# Mutating a nanobody against a Cdc27 homolog

A lone tyrosine stands among the aspartates, histidines and asparagines of a largely helical site on the cell division cycle protein 27 homolog from Bdelloidea, the target here. The sequence used may be just one domain of the protein.

Target: MSVAIDSVKVYINQFIHNFDYVDAIFLAERLYAEVKNDESTYLLARTYYLSGDVNKSYWLLRNSSIEHVPAAKLLLAKCCFDTDKLHEAESILVGNCLSINTLALDDFVNDHGDQAAFALQLLAKVCEKSDRHQKASECYRKSLKLNPFLWSSFEALCRLGRYFKN

Starting nanobody: QVQLVESGGGLVQAGGSLRLSCAASGIISGFDYVAWYRQDPGKQRALVARIRKKGYIKYDDSVKGRFTISRDNAKNTVHLQMNSLKPEDTAVYYCNAYLDSTVTSYWGQGTQVTVSS

Structure prediction before any mutation:
């Protein structure tokens, strides 16, 4: 079973790399049906998302106990954002840390691990789309503190500057 | 392939202590985090303690001050020191390790902890 699983994952990733989402989905669905674990669940959800089927990715993740996987948590929040479920996206990203923007950067990094810069950027986008421009700006700044190469966070700060010149 | 093997579970009276150990076949310091989860009958697994490779530690509120997670990179092991045990700590405890580069979560087979009143 483990040898077959590893081989199947290689082919799924190869199909994704070559933009063959029809074959990637077919194989990922079969893997998920055979072995329901964190890895197969995330791989299928990711494949749905990349193929453009955000709703299938969302429902798979929402109905799975996979929130301990940082990449899956971020993907679920992305699905929420893409479908305009902004309060749900924020809830997933913030978790139990209601004060992330001021005193809790270390707690946010602890919760999101290596995904933290990207989680902050998405949280900033959620805040921006909700017209909370000061909070959005704070989240973009924190994302750049964790990853200075996030050009899109820097560009967003420049765009948001027009709201703070009163 | 990474394999995780738990040990140190058993029966203990309330107020006692146990030390759970988890031996890994892979390099434990390379994981983004290692953790202990518990599973009560009929429930989903719940986080007890987690330690990230950068040293951040998180505890469930019910075990703060009583349990201590640690890792020994030289011995490639993770430990959970469980003090002041209560009957509600009775559960199957699972060692967990997460590798972000492959988005892979590894689980042990679990070890039973039973705390008698």
């Amino acid at each position: 079973m483990s040898v077959a699983i590893d081989s199947v994952k290689v082919y799924i990733n190869q199909f994704i790399h070559n933009f063959d989402y029809v074959d990637a989905i077919f194989l990922a669905e079969r893997l998920y049906a055979e072995v329901k674990n964190d890895e197969s669940t995330y791989l299928l959800a990711r494949t749905y998302y990349l193929s453009g089927d955000v709703n299938k990715s969302y429902w798979l993740l929402r109905n799975s106990s996979i929130e301990h996987v940082p990449a899956a948590k971020l993907l679920l929040a992305k699905c929420c954002f893409d479908t305009d479920k902004l309060h749900e996206a924020e809830s997933i990203l913030v978790g139990n840390c209601l004060s992330i923007n001021t005193l809790a950067l270390d707690d946010f990094v602890n919760d999101h691990g290596d995904q933290a810069a990207f989680a902050l950027q998405l949280l900033a986008k959620v805040c921006e789309k909700s017209d909370r421009h000061q909070k959005a700006s704070e989240c973009y700044r924190k994302s750049l503190k964790l990853n200075p190469f996030l050009w899109s966070s820097f560009e967003a700060l420049c765009r948001l500057g027009r709201y703070f010149k009163n | 392939q990474v394999q995780l093997v738990e040990s140190g579970g058993g029966l203990v009276q309330a107020g006692g202590s146990l030390r759970l150990s988890c031996a890994a076949s892979g390099i434990i310091s390379g994981f983004d985090y290692v953790a202990w989860y518990r599973q009560d009958p009929g429930k989903q697994r719940a986080l007890v303690a987690r330690i990230r490779k950068k040293g951040y530690i998180k505890y469930d509120d019910s075990v703060k001050g009583r349990f201590t997670i640690s890792r020994d990179n030289a011995k490639n092991t993770v430990h959970l020191q469980m003090n002041s045990l209560k009957p509600e700590d009775t559960a199957v405890y699972y060692c967990n390790a997460y590798l972000d580069s492959t988005v892979t979560s590894y689980w042990g087979q679990g070890t039973q902890v039973t705390v008698s009143s």

All structures and outcomes below are predicted by a model, not measured by experiment. Numbering runs sequentially along each chain and follows no antibody scheme. Mutations are always in the nanobody, and each variant is built on the running best and compared with it.

## Variant 1: Ser105Thr

Ser105 lies in CDR3. Its contacts are unknown, because the starting design cannot be placed reliably on the target. With threonine, the modelled interface improves, and this variant becomes the running best. Thr105 rests against the target's Asp38. The added methyl may help seat the loop, though there is no earlier pose for comparison.

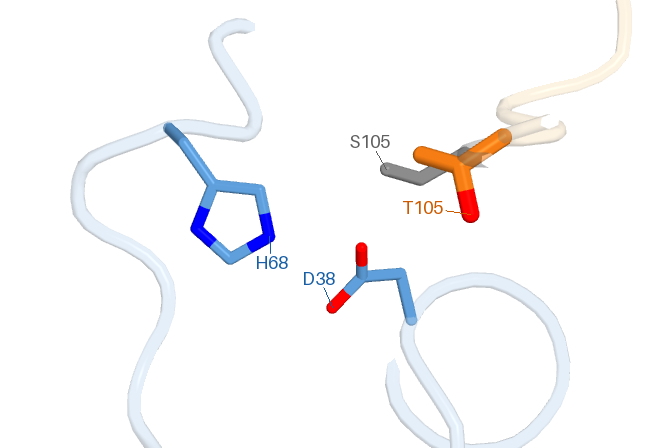
Ser105Thr beside Asp38 and His68, with the old side chain gray, the new one orange and target residues blue. Throughout, dashed lines are the polar contacts of just the one model drawn; the text goes by what most predictions agree on, which may be fewer bonds.

## Variant 2: Asp32Tyr

In CDR1, Asp32 hydrogen-bonds to the backbone of the target's Asp114, while sitting near that residue's negative charge. The modelled interface deteriorates with tyrosine, and the mutation is dropped. No dependable pose remains. Losing the hydrogen bond, or accommodating a large ring, probably costs more than relieving the repulsion gains.

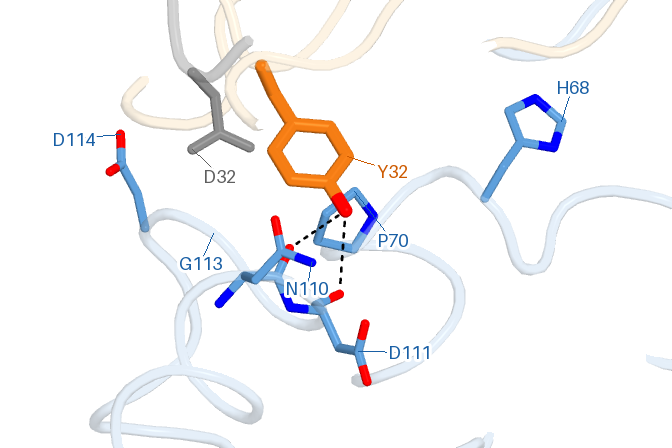
Asp32Tyr near target residues including Gly113 and Asp114.

## Variant 3: Asp100Glu

Asp100 in CDR3 is also close to the target's Asp114, and it hydrogen-bonds to the target's Gln115. Here the modelled interface improves, so the mutation is carried forward. Glu100 keeps the bond and now lies against Gln115, although the nanobody's Thr104 stops packing against the target's Glu39. The extra methylene plausibly lets the carboxylate reach its partner while avoiding Asp114.

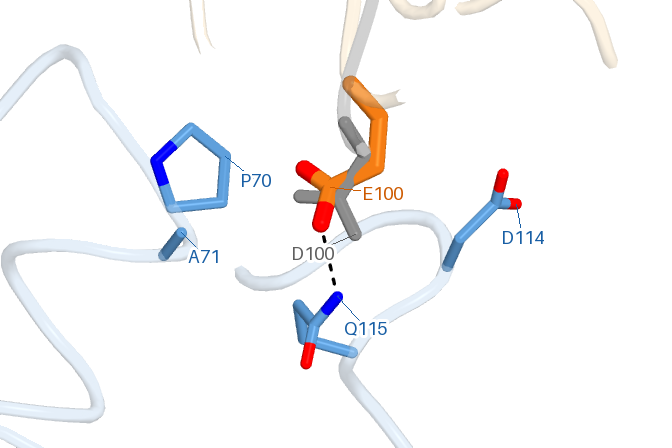
Asp100Glu with the target's Asp114 and Gln115.

## Variant 4: Tyr98Phe

Tyr98 in CDR3 leans on the target's Val69 and Pro70. Removing its hydroxyl makes the modelled interface deteriorate sharply, and tyrosine stays. The variant has no reliable placement. Phenylalanine should suit these nonpolar neighbors too, so the contacts do not explain the result.

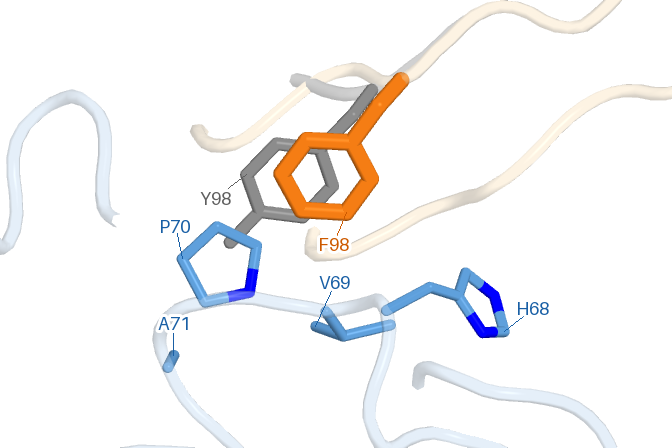
Tyr98Phe beside the target's Val69 and Pro70.

## Variant 5: Tyr56Phe/Tyr98Thr/Thr105Asp

Tyr56 in CDR2 hydrogen-bonds to the target's Asp106 and lies against it, Val109 and Asn110. Tyr98 covers the target's Val69 and Pro70. Thr105, in the running best, hydrogen-bonds to the target's Asp38 and touches it and His68.

The modelled interface deteriorates greatly, leaving no trustworthy pose, and the set is discarded. Together the mutations remove a bonding hydroxyl, take away a ring and put a carboxylate beside an aspartate. Any of these could be responsible.

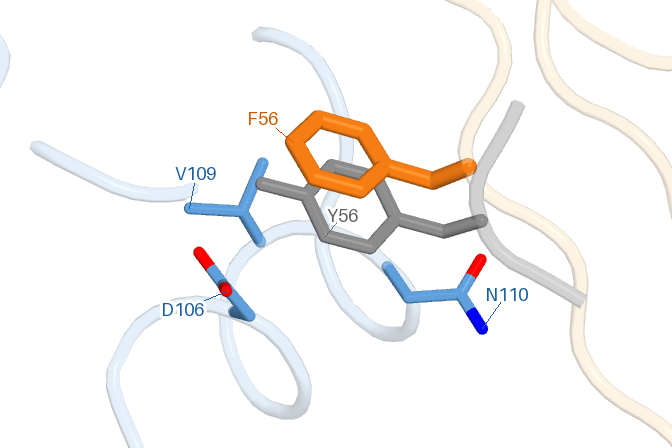
Tyr56Phe with the target's Asp106, Val109 and Asn110.

## Variant 6: Leu99Lys

Leu99 in CDR3 makes no lasting contact with the target. With lysine the modelled interface is essentially unchanged, and the running best stands. Lys99 finds no partner either, which may be why the added charge matters little in this variant.

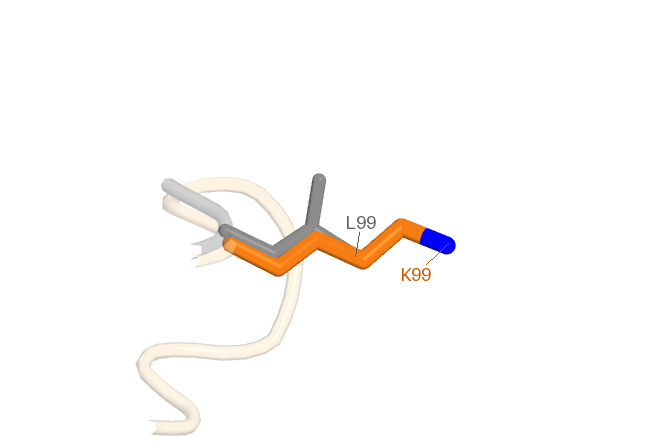
Leu99Lys, with no target residue near enough to draw.

## Variant 7: Arg52Tyr

Arg52 in CDR2 hydrogen-bonds to the backbone of the target's Asn110 and Asp111 and lies over Gly113. A steep deterioration of the modelled interface follows, so arginine is retained. The variant cannot be positioned with confidence. A guanidinium group can donate hydrogen bonds to neighboring backbone carbonyls at once, an arrangement that tyrosine probably cannot reproduce.

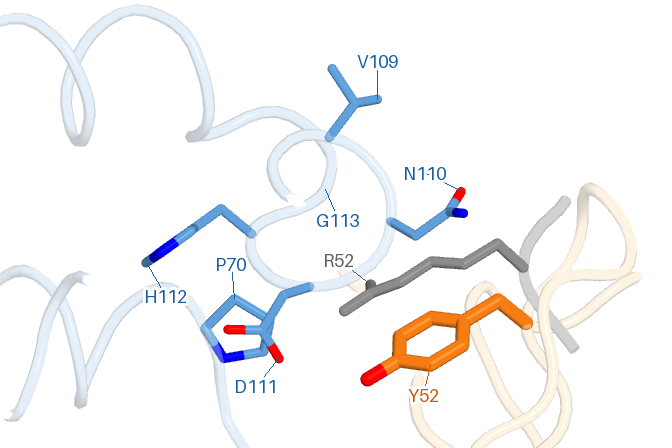
Arg52Tyr near the target's Asn110, Asp111 and Gly113.

## Variant 8: Ile57His

Ile57 in CDR2 uses its backbone to hydrogen-bond to the target's Asn110. The modelled interface holds about level, and the mutation is not adopted. His57 makes the same bond, as expected for a contact that does not involve the side chain.

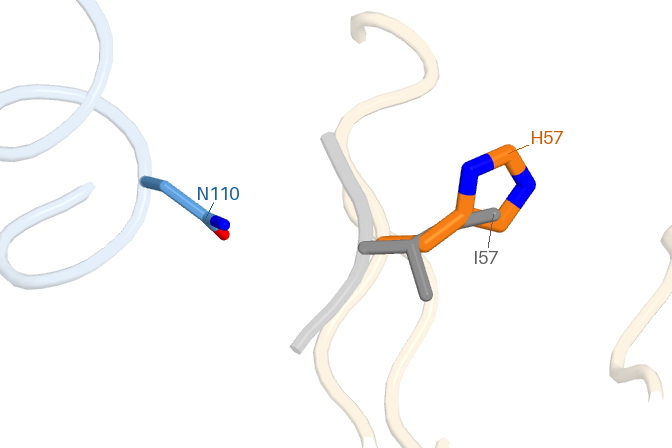
Ile57His beside the target's Asn110.

## Variant 9: Val34Leu/Tyr56Ser/Thr105Ser

Val34 in CDR1 has no steady target contact. Tyr56 bonds to the target's Asp106 and packs along Asp106, Val109 and Asn110, while Thr105 bonds to the target's Asp38 and touches it and His68. The modelled interface improves, and all three mutations enter the running best.

Leu34 remains out of contact. Ser56 hydrogen-bonds to the target's Asn110 through both backbone and side chain, and the restored Ser105 bonds to Asp38 and His68. Elsewhere, the nanobody's Tyr33 settles on the target's Pro70, Arg52 packs against the target's Asn110, and Lys58 bonds to the target's Asn96. In exchange, Arg52 loses its bond to Asp111, Ile57 its bond to Asn110, and Glu100 its packing on Gln115. Smaller polar side chains may let the loops fit more closely, but no single mutation can take the credit.

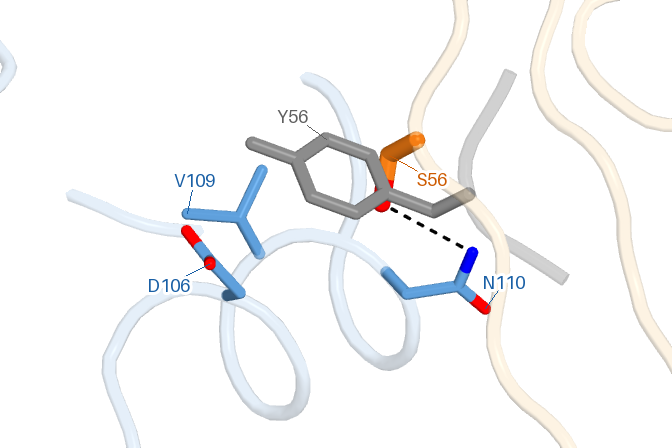
Tyr56Ser with the target's Asp106, Val109 and Asn110.

## Variant 10: Gly30Ala

Gly30 in CDR1 does not consistently touch the target. Adding a methyl leaves the modelled interface much as it was, and glycine stays. Ala30 makes no steady contact either. Arg52 regains its bond to the backbone of the target's Asp111 while Val103 leaves the target's Ala71, shifts that may offset each other.

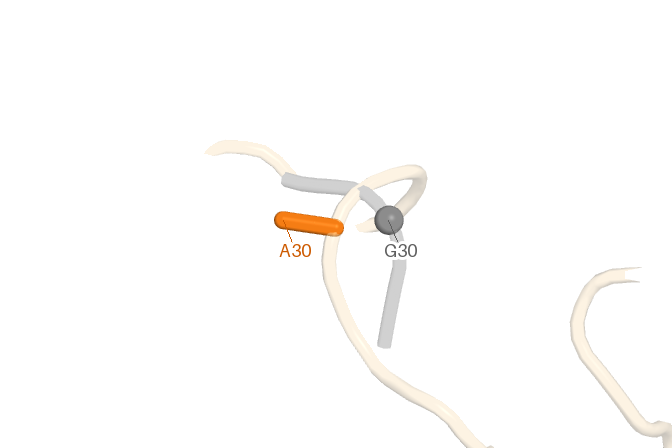
Gly30Ala, with no target residue within drawing range.

## Variant 11: Arg52Asn/Lys58Arg/Tyr98Phe

Arg52 bonds to the backbone of the target's Asn110 and packs against it and Gly113. Lys58 in CDR2 forms a salt bridge with the target's Asp111, bonds to the target's Asn96 and lies along Asn110 and Asp111. Tyr98 rests on the target's Val69 and Pro70.

The modelled interface deteriorates severely, with no credible pose, and the set is rejected. Tyr98Phe was damaging alone in an earlier background and could suffice here, so this says little about whether arginine can replace Lys58.

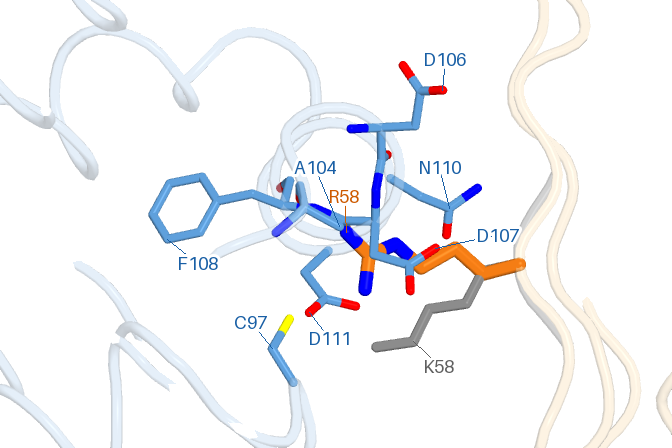
Lys58Arg, with the variant laid onto the earlier design's pose, near the target's Asp107, Asn110 and Asp111.

## Variant 12: Leu99Lys

Leu99 still has no steady target contact in the running best, which now includes the mutations of variant 9. In this background the modelled interface improves, and lysine is carried forward.

Lys99 itself has no lasting partner. However, Arg52 recovers its bond to the backbone of the target's Asp111, and Val103 forms a backbone-to-backbone hydrogen bond with the target's Glu39. Tyr33 and Val103 give up their packing on the target's Pro70 and Ala71, respectively. The effect seems indirect, perhaps through loop shape or general attraction to an acidic surface. A mutation that is neutral in one background can help in another.

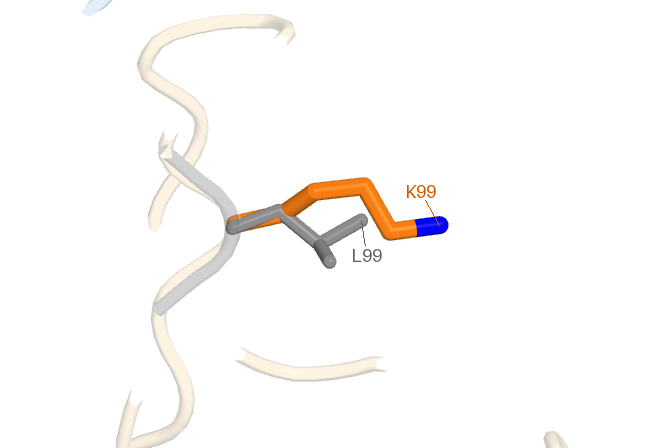
Leu99Lys, with no target residue close enough to show.

## Variant 13: Arg52Phe/Lys58Leu/Ser105Val

Arg52 bonds to the backbone of the target's Asn110 and Asp111. Lys58 pairs with Asp111, bonds to the target's Asn96 and packs along Asp107, Asn110 and Asp111. Ser105 bonds to the target's Asp38 and His68.

The modelled interface deteriorates drastically, and the running best is kept. No convincing pose survives. Each new side chain is nonpolar and cannot make its predecessor's hydrogen bonds, a likely explanation, though the individual costs cannot be separated.

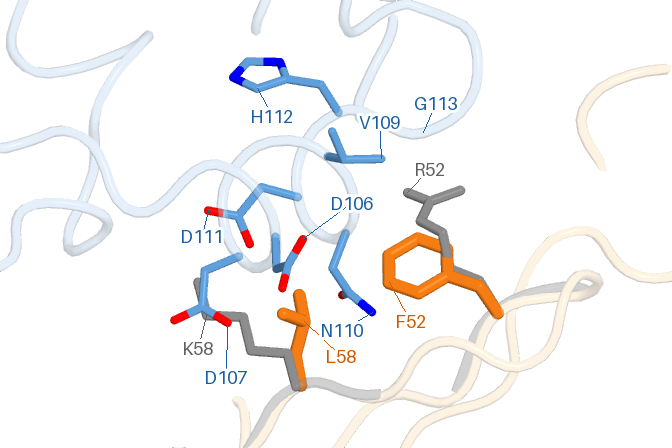
Lys58Leu and Arg52Phe, with the variant laid onto the earlier design's pose, near the target's Asp107, Asn110, Asp111 and Gly113.

## Variant 14: Lys58Leu/Val103Phe/Thr104Ser

Lys58 bridges to the target's Asp111 and bonds to the target's Asn96. In CDR3, Val103 pairs its backbone with that of the target's Glu39 and packs against Tyr42, the site's tyrosine. Thr104 only grazes Glu39.

This combination makes the modelled interface deteriorate heavily and is set aside. Its pose is too uncertain to read. The lost salt bridge and crowding at Tyr42 are both plausible causes.

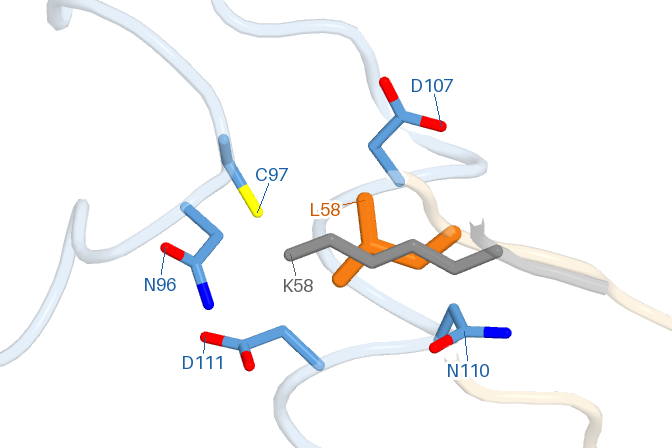
Lys58Leu among the target's Asn96, Asp107, Asn110 and Asp111.

## Variant 15: Asn96His

The nanobody's own Asn96, at the base of CDR3, has no persistent target contact. With histidine the modelled interface deteriorates, so asparagine remains.

His96 reaches the target's His68. The nanobody's Tyr33 trades its bond to the His68 backbone for packing on the target's Pro70 and bonds to the backbone of Asn110 and Gly113. Meanwhile, Arg52 loses its bonds to the backbone of Asn110 and Asp111. The new contacts apparently fail to repay that loss.

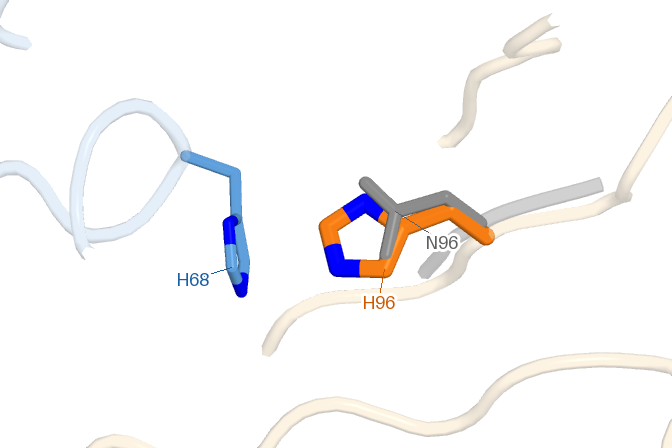
Asn96His beside the target's His68.

## Variant 16: Val103Thr

Val103 packs against the target's Tyr42 and shares a backbone hydrogen bond with Glu39. Although threonine has nearly the same shape, the modelled interface deteriorates dramatically, and valine is kept. The variant lacks a reliable pose. Exchanging a methyl for a hydroxyl probably spoils the nonpolar contact with the tyrosine ring.

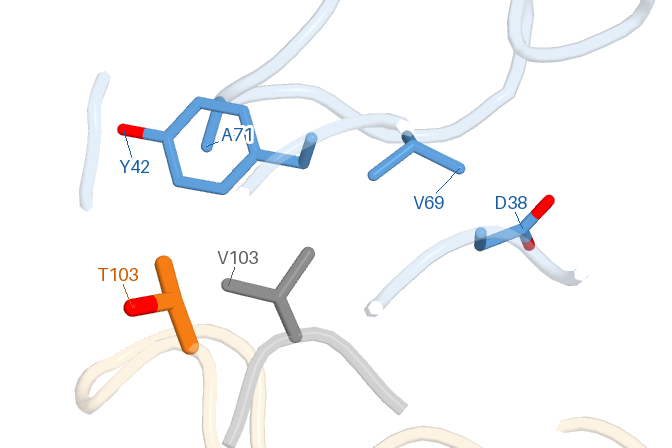
Val103Thr near the target's Asp38, Tyr42, Val69 and Ala71.

## Variant 17: Lys54Gly

Lys54 in CDR2 forms a salt bridge with the target's Asp114. Without this side chain the modelled interface neither improves nor deteriorates appreciably, and the running best stands. Gly54 makes no steady contact. The bridge seems to add little, perhaps because water competes for both charges.

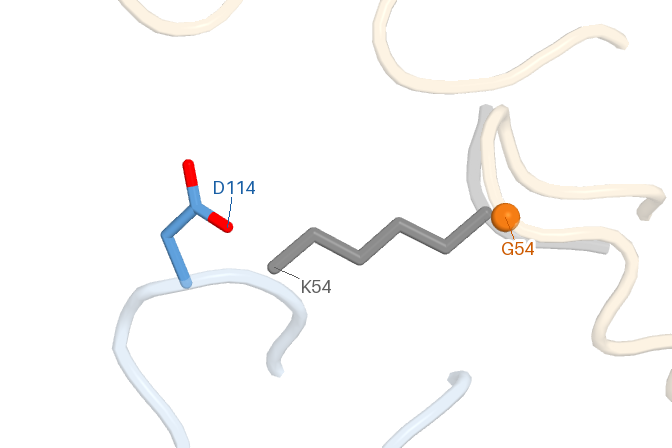
Lys54Gly beside the target's Asp114.

## The resulting design

The overall best is variant 12, which differs from the start by Val34Leu/Tyr56Ser/Leu99Lys/Asp100Glu. Position 105 has returned to serine. The modelled interface is greatly improved over the start, though it is predicted with only moderate confidence.

Final nanobody: QVQLVESGGGLVQAGGSLRLSCAASGIISGFDYLAWYRQDPGKQRALVARIRKKGSIKYDDSVKGRFTISRDNAKNTVHLQMNSLKPEDTAVYYCNAYKESTVTSYWGQGTQVTVSS

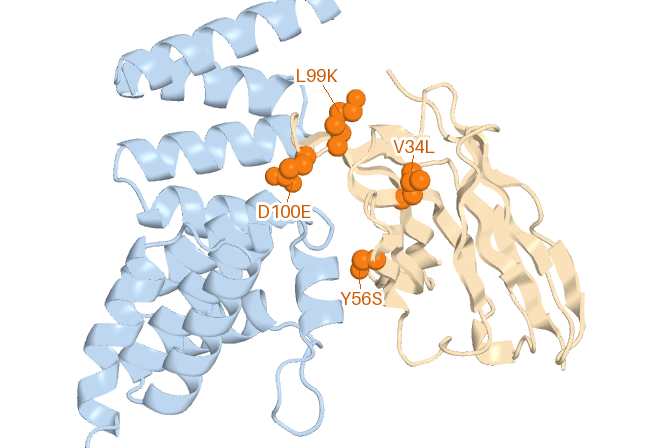
The final complex, with the target pale blue, the nanobody pale orange and side chains that differ from the start as orange spheres.

## What the target wants from a binder

Around the target's Asn110 and Asp111, the predictions favor hydrogen-bond donors and positive charge from CDR2. Arg52 has the strongest support, since replacing it alone with tyrosine is very costly. Arg50 and Lys58 form salt bridges with Asp111, and Ser56 bonds to Asn110. These roles are less certain, because Arg50 is never mutated and the other two change only in combinations.

In CDR3, the predictions favor tyrosine at 98 against the target's Val69 and Pro70, and a small nonpolar valine at 103 against Tyr42. A small hydroxyl-bearing side chain at 105 suits the target's Asp38 and His68, and the nanobody's Tyr33 and framework Trp107 also engage His68. Glutamate is preferred to aspartate at 100, and lysine at 99 can help without touching the target. Positions 30, 54 and 57 tolerate the substitutions tried.

The predictions argue against nonpolar replacements for the polar contacts as a group, and against rings at nanobody positions 32 and 96. They also warn against assuming that a conservative change is safe: removing the hydroxyl at 98 or introducing one at 103 is enough to lose the modelled pose.